The target is a STAS-like domain-containing protein from Gammaproteobacteria.

Target sequence: MKTPILFIGDSFSDDPAGRYYTDGDGSGEEFREEVLRPLLSELNNLEINIDKNVEGYGSSFLVEAFGGLIKHGYFQNDELSKKIKISYSNIDYKFYKNKIQSYINEAKYNSEKYISTKSEAQKKGVFKGIIDKSFIQETLNEANGKYKQPHDR

Starting binder sequence: SSSSSLSSAEEEEKSREIMRAYEEFKAEHGGRLTLSDLEAFVDIIFEKFPSEPLEDVVQKNLMIVLKRARAQ

Co-folded model of the target and the binder:
Amino acid sequence: MKTPILFIGDSFSDDPAGRYYTDGDGSGEEFREEVLRPLLSELNNLEINIDKNVEGYGSSFLVEAFGGLIKHGYFQNDELSKKIKISYSNIDYKFYKNKIQSYINEAKYNSEKYISTKSEAQKKGVFKGIIDKSFIQETLNEANGKYKQPHDR
Amino acid sequence: SSSSSLSSAEEEEKSREIMRAYEEFKAEHGGRLTLSDLEAFVDIIFEKFPSEPLEDVVQKNLMIVLKRARAQ
């Protein structure tokens, strides 16, 4: 089984920003709930590329996306560290890798009950739901070896 | 809290400290740093200055260091 690679900039958002759905599309809460959790609940390992087509990351995005997995009790610290590998081609992004690792290491397991902001953000018209998540199922299918390459169609 | 940000003088002192550490690290590695050396330097600085008030200063100076290293 080949370790899948998630390119945040290509698949999720080229401008990931904000902490919660109430900050708009592309938030850390959206990335965690709709991308990371579905993938990591099924995959033993996931490589995440952080530099392709993304100019940078705010701390609120990173801590909510990655620290939030532990804070809300989905994964333990060591468990998550073993499941994910953060990659980049541009060394400028080493600083962001270190921040992600720090948020994973420092988060307190199951220390906060998760309360979604999605419905509130939808009612206020702040969250539009413009990011297509179809890549998630394709990623899971390819990692499990259950489907032919798209070219066979 | 009173420690949530740095004064301009404190930022300048930390910037000088980071740049001095870079020049010392560079000298220890023969005056030219590989990509692996640069990654190790980032780790050293990140561990040395972990506090929130230093984060922007650290990131700014690391970007200067990495830009300088790429020009070599």

All structures and outcomes here come from computational prediction, not measurement, and real binding may differ.

In the first trial, the binder is modified through Asp43Asn and Phe46Tyr, and its predicted affinity holds about steady. These helix 2 substitutions remove a negative charge and add a hydroxyl to an aromatic ring. Neither version has a reliable placement on the target, so there are no contacts to compare. The starting sequence remains the working design.

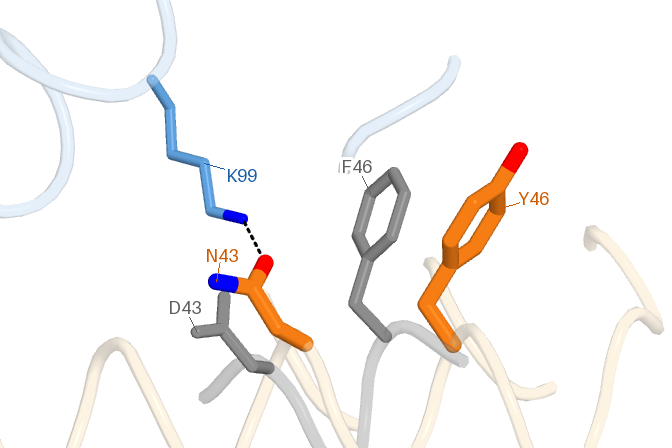
Asp43Asn and Phe46Tyr near target Lys99, with old side chains in gray, new ones in orange and target residues in blue. Only one of the repeated predictions is pictured each time, with dashes for its possible hydrogen bonds; only those that persist from model to model count as bonds in the text.

Predicted affinity for the Glu39Trp and Met63Lys variant goes down. A large ring replaces an acid in helix 2, and a positive charge replaces a nonpolar side chain in helix 3. The complex remains uncertain, and the loss cannot be assigned to either change.

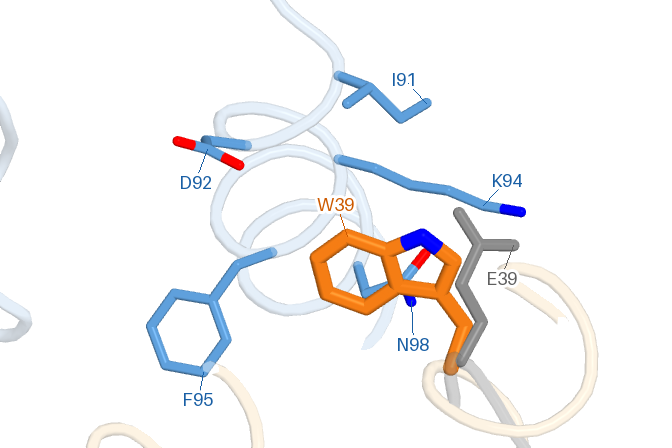
Glu39Trp with target Ile91, Asp92, Lys94, Phe95 and Asn98.

With Gln59Phe and Leu66Ala, the binder's predicted affinity sinks below that of the working design. Helix 3 trades a hydrogen-bonding amide for an aromatic ring and loses most of a leucine side chain. Without a dependable binding arrangement, contacts offer no explanation.

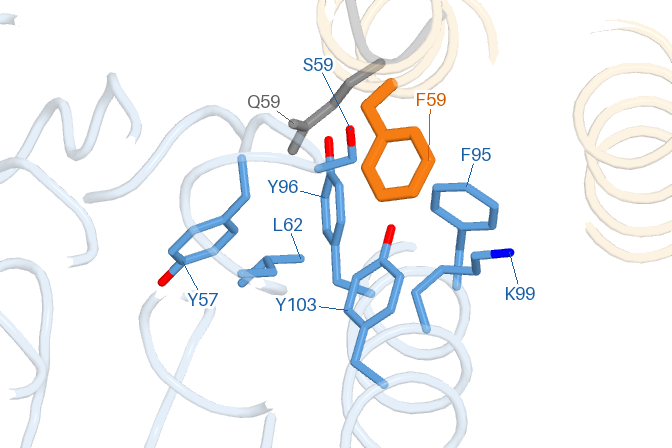
Gln59Phe with nearby target residues, including Phe95, Tyr96 and Lys99.

Phe46Asp gives a worse predicted binder. The position of the binder is still unresolved, but this substitution is tested alone, and it suggests that a small acid is a poor replacement for the large ring in helix 2.

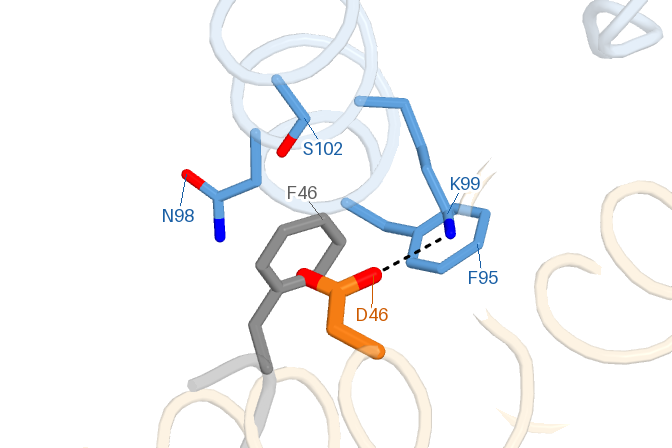
Phe46Asp with target Phe95, Asn98, Lys99 and Ser102.

For Leu38Asn with Val58Ile, the predicted binding verdict is a decline. The first puts a polar group in helix 2, and the second adds a carbon to a side chain in helix 3. No trustworthy interface emerges to show which matters, and the starting sequence is again retained.

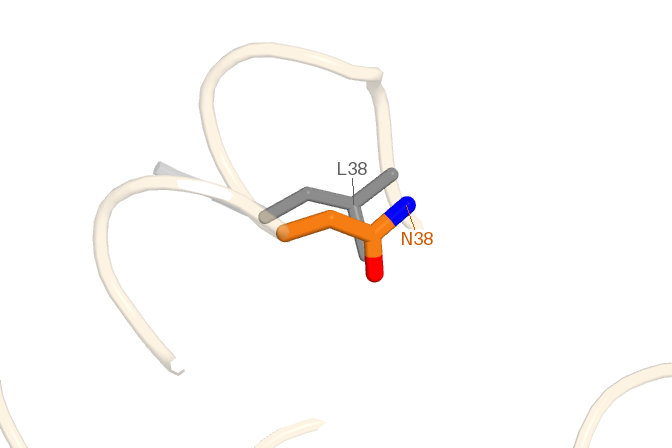
Leu38Asn, with no target residue close enough to be drawn.

The binder is next modified through Glu55Asp, and its predicted affinity rises. A well-defined complex now appears, in which Asp55, in helix 3, rests against target Phe95 and Lys99 and forms a salt bridge with the lysine. Aspartate keeps the charge of glutamate on a side chain one carbon shorter, which may position it better for this pairing, although the old contacts are unknown. This variant becomes the working design.

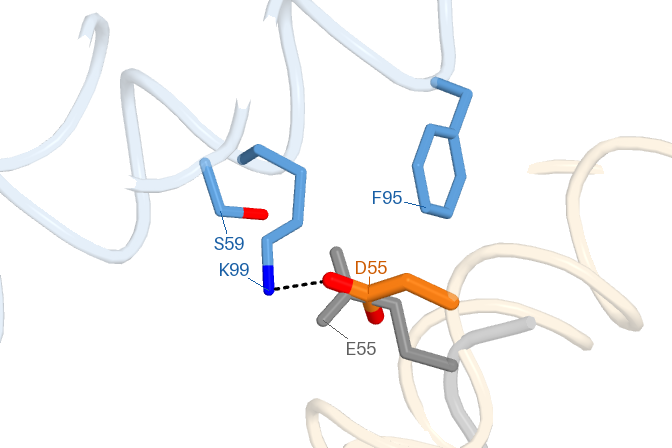
Glu55Asp with target Ser59, Phe95 and Lys99.

Predicted affinity for the Phe41Leu variant drops sharply. Binder Phe41, in helix 2, has no consistent contact with the target, yet the smaller leucine leaves the complex undefined. The ring may help support the binder's own fold, but interface contacts do not account for the result.

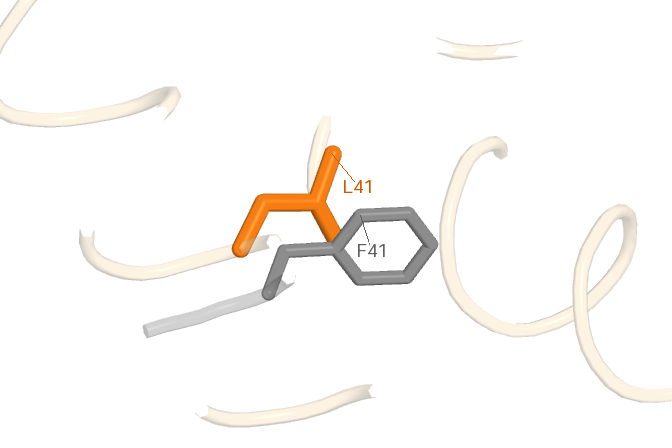
Phe41Leu, with no target residue within drawing range.

The Phe25Tyr variant's affinity probably falls far below that of the working design. This helix 1 residue also lacks a regular partner on the target, and adding a hydroxyl is enough to make the binder's placement unreliable. One possible reason is that the ring occupies a nonpolar pocket within the binder, where a polar group would be costly.

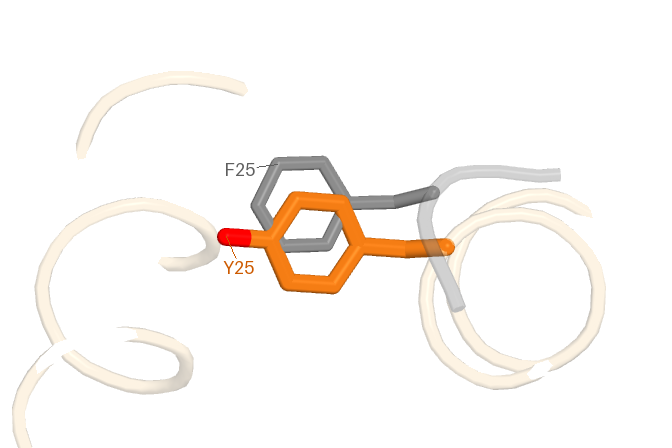
Phe25Tyr, shown without target residues because none lies close.

Ser2Tyr yields a weaker binder in the prediction. Ser2 lies in the loop at the binder's amino terminus and makes no lasting target contact. The complex becomes uncertain with tyrosine there, for reasons the contacts do not reveal.

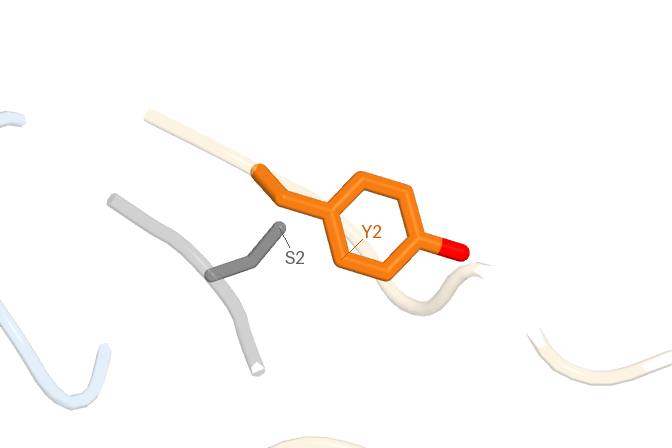
Ser2Tyr, with no target residue nearby to draw.

The verdict on Leu62Gln is much poorer predicted binding. Binder Leu62, in helix 3, lies against the ring of target Phe95, whereas the glutamine variant has no settled placement. The two side chains are similar in size, so the likely difficulty is a polar amide facing a hydrophobic surface. The working design still carries only Glu55Asp.

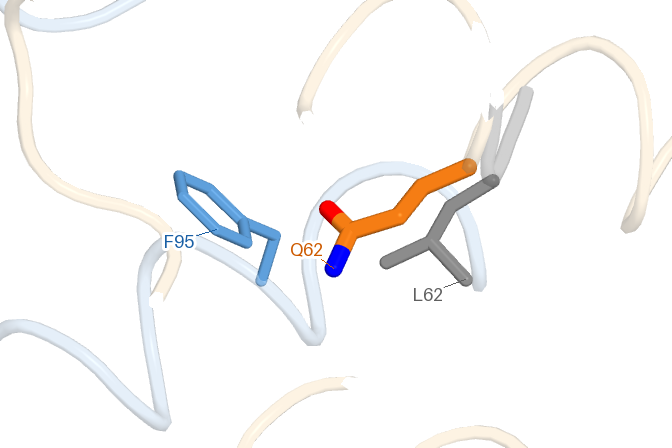
Binder Leu62Gln with target Phe95, overlaid on the earlier complex.

When the binder is modified through Leu66Ile, its predicted affinity rises. Leu66, in helix 3, touches target Ile91 and Asp92, while Ile66 keeps only the contact with Ile91. Elsewhere, binder Gln59 exchanges its hydrogen bond to the backbone of target Asp92 for one to target Tyr96, and binder Arg70 loses its salt bridge with Asp92. Isoleucine branches closer to the backbone than leucine, and that shape may fit the nonpolar Ile91 well enough to outweigh the lost charge pair. Ile66 joins Asp55 in the working design.

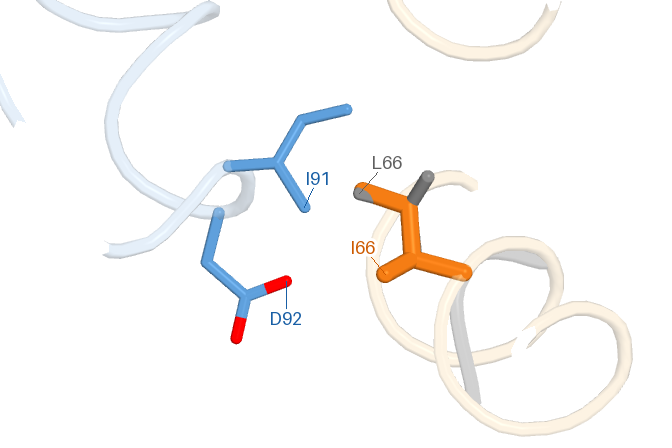
Leu66Ile with target Ile91 and Asp92.

Predicted affinity for the Phe46His variant falls steeply. Binder Phe46 nestles against Phe95, Asn98, Lys99 and Ser102 on a target helix, and with histidine no reliable complex is found. Histidine is aromatic but smaller and more polar, so it probably makes a poorer cover for the phenylalanine ring and the hydrocarbon portion of the lysine.

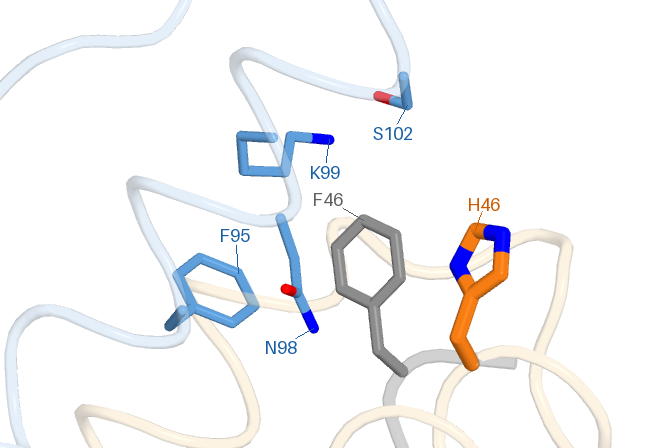
Phe46His with target Phe95, Asn98, Lys99 and Ser102, overlaid on the earlier complex.

With Asp55Tyr and Met63Leu, affinity is expected to climb far above that of the working design. Position 55 gives up its salt bridge with target Lys99, but the tyrosine reaches across target Gly58, Ser59, Phe95, Tyr96 and Lys99 and hydrogen bonds to the backbone of target Tyr57. Leu63, also in helix 3, lies against target Asp92 as the methionine did.

The interface changes elsewhere too. The backbone of binder Pro50 gains a hydrogen bond to target Lys99, and binder Glu52 settles against target Tyr103. Binder Gln59 recovers its bond to the Asp92 backbone, while binder Glu39 loses a hydrogen bond to target Tyr88. A broad ring with a polar tip plausibly suits the site around position 55, but the substitutions are not tested separately, so the gain belongs to the pair. Both enter the working design.

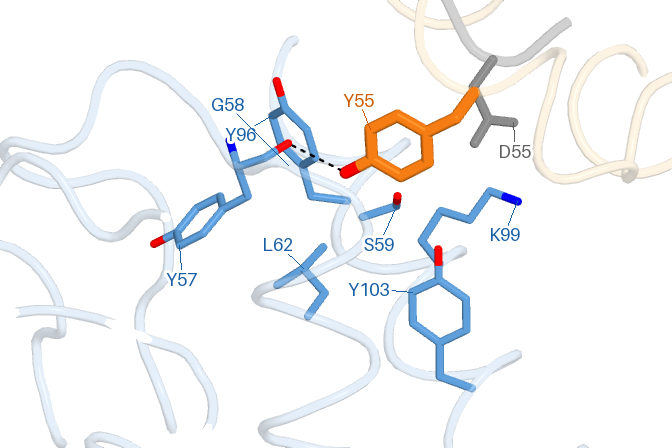
Asp55Tyr with surrounding target residues, including Tyr57, Gly58, Ser59, Tyr96 and Lys99.

Arg70Trp makes a far worse predicted binder. Arg70, near the end of helix 3, only grazes target Ile91, yet the tryptophan variant has no well-defined place on the target. So slight a contact hardly explains the loss, though a rigid, bulky ring may be harder to accommodate than a flexible arginine.

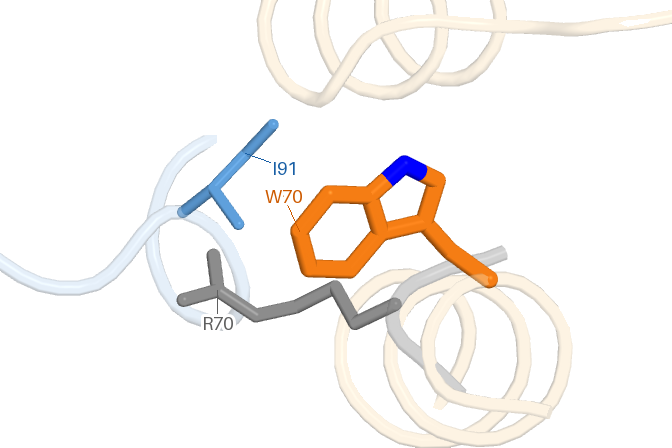
Arg70Trp with target Ile91, overlaid on the earlier complex.

For Phe46Asn, predicted binding is greatly worsened. The binder's phenylalanine again lies against target Phe95, Asn98, Lys99 and Ser102, and the small amide leaves the complex unresolved. Aspartate, histidine and asparagine have now all lowered predicted affinity at this position. Tyrosine, tested alongside Asp43Asn before any clear complex existed, left it about level. Together these results suggest a need for a large, mostly nonpolar ring.

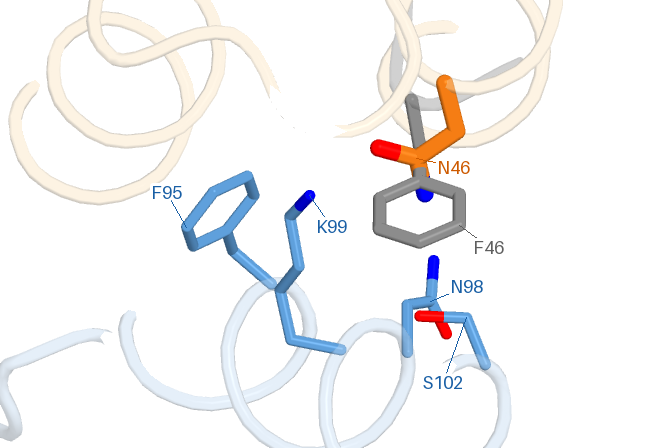
Phe46Asn with target Phe95, Asn98, Lys99 and Ser102, overlaid on the earlier complex.

The binder is then modified through Val42Tyr and Gln59Glu, and its predicted affinity falls sharply. Val42, in helix 2, touches target Lys94. Binder Gln59 lies against target Phe95 and Tyr96 and hydrogen bonds to the backbone of target Asp92. The variant has no reliable interface. Tyrosine may crowd the space that valine fills, and a charged glutamate cannot donate a hydrogen bond as glutamine can, but either change or both could be responsible.

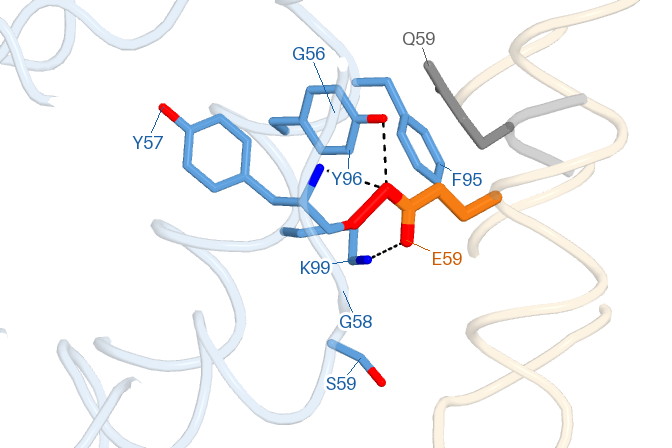
Binder Gln59Glu with nearby target residues, including Tyr57, Phe95, Tyr96 and Lys99.

Predicted affinity for the Ile66Leu variant goes down by a wide margin. Restoring leucine replaces the packing against target Ile91 with a glancing contact to Asp92, and the binder shifts on the target. Binder Arg70 regains its salt bridge with Asp92, but binder Glu39 loses contact with target Lys94. The hydrogen bond from the binder's Pro50 backbone and the salt bridge from its Glu52, both to target Lys99, also disappear. Isoleucine is thus preferred in two different backgrounds, perhaps because its shape helps seat the whole binder.

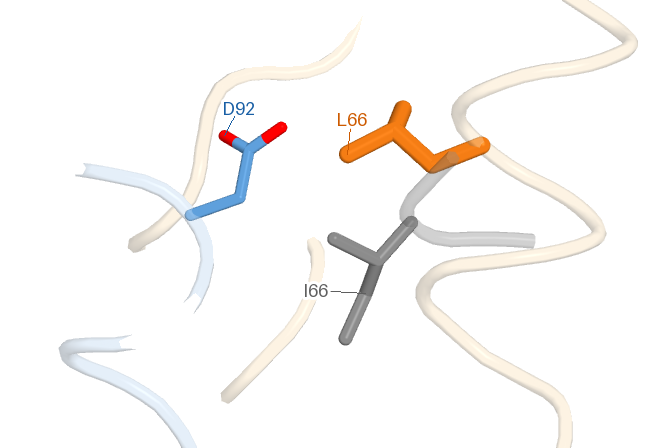
Ile66Leu with target Asp92, the earlier binder overlaid on the new complex.

The Pro50Thr variant's affinity probably sinks far below that of the working design. Pro50, in the loop between helices 2 and 3, hydrogen bonds to target Lys99 through its backbone, whereas threonine touches target Phe95 instead. Binder Glu52 loses its salt bridge with Lys99 and its packing against target Tyr103. Binder Glu39 leaves target Lys94 and gains a hydrogen bond to target Tyr88. Proline restricts backbone motion, so it may hold the loop in a shape that presents both its own carbonyl and Glu52 to the lysine.

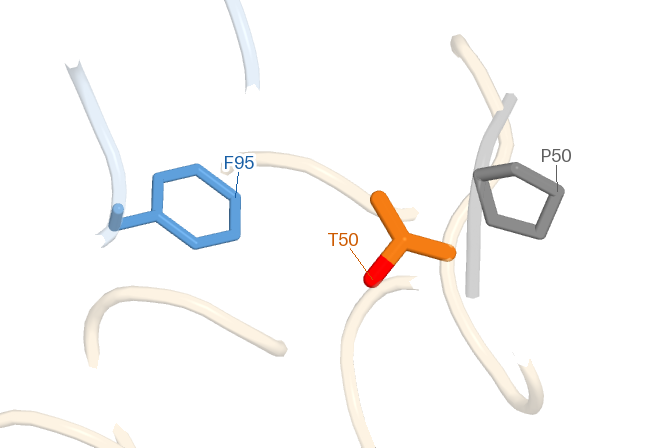
Pro50Thr with target Phe95.

Glu52Ile with Leu62Gly produces a much weaker predicted binder, with no dependable placement. Glu52, early in helix 3, forms a salt bridge with target Lys99 and both packs against and hydrogen bonds to target Tyr103. Isoleucine can make neither polar interaction. Glycine removes the side chain with which binder Leu62 meets target Phe95 and may also loosen the helix. Both are plausible costs, and this trial cannot separate them.

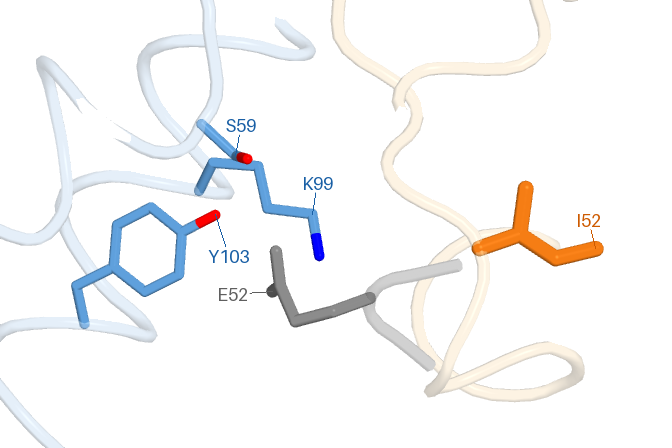
Glu52Ile with target Ser59, Lys99 and Tyr103, overlaid on the earlier complex.

The best design overall carries Glu55Tyr, reached by way of aspartate, together with Met63Leu and Leu66Ile. It is predicted to bind far better than the starting sequence, through a well-defined interface.

Final binder sequence: SSSSSLSSAEEEEKSREIMRAYEEFKAEHGGRLTLSDLEAFVDIIFEKFPSEPLYDVVQKNLLIVIKRARAQ

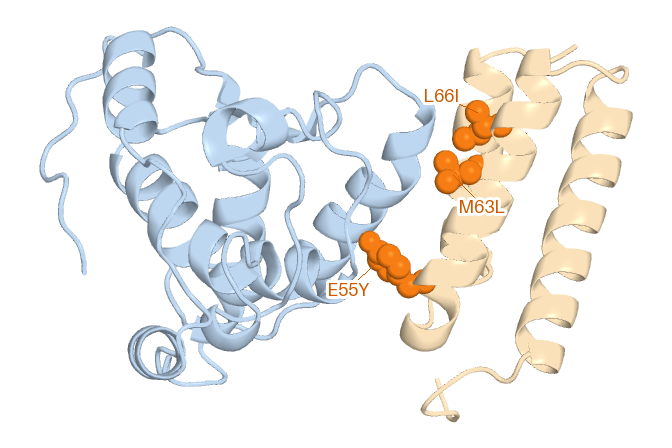
The final complex, with the target in pale blue, the binder in pale orange and side chains that differ from the start as orange spheres.

The predictions favor a binder that covers target Phe95 with nonpolar side chains: a large ring at position 46, valine at 58 and leucine at 62. Tyrosine at 55, favored together with leucine at 63, extends this surface and reaches the backbone of target Tyr57. Target Ile91 is met by binder Leu35, Glu39 and Ile66, with isoleucine preferred over leucine at 66.

Polar partners surround this center in the modelled complex. Binder Glu52 and the backbone of Pro50 engage target Lys99, and Glu52 also bonds to target Tyr103. Binder Asp43 pairs with target Lys94 and Asn98, with Val42 also against the lysine, while the amide of binder Gln59 bonds to the backbone of target Asp92. Among these binder residues, only Pro50 is tested alone, so the need for the others is less certain.

The predictions argue against small polar residues at binder position 46, glutamine at 62, threonine in place of the loop proline and tryptophan at 70. They also favor keeping binder Phe25 and Phe41, where even modest substitutions are costly despite the lack of any consistent contact with the target.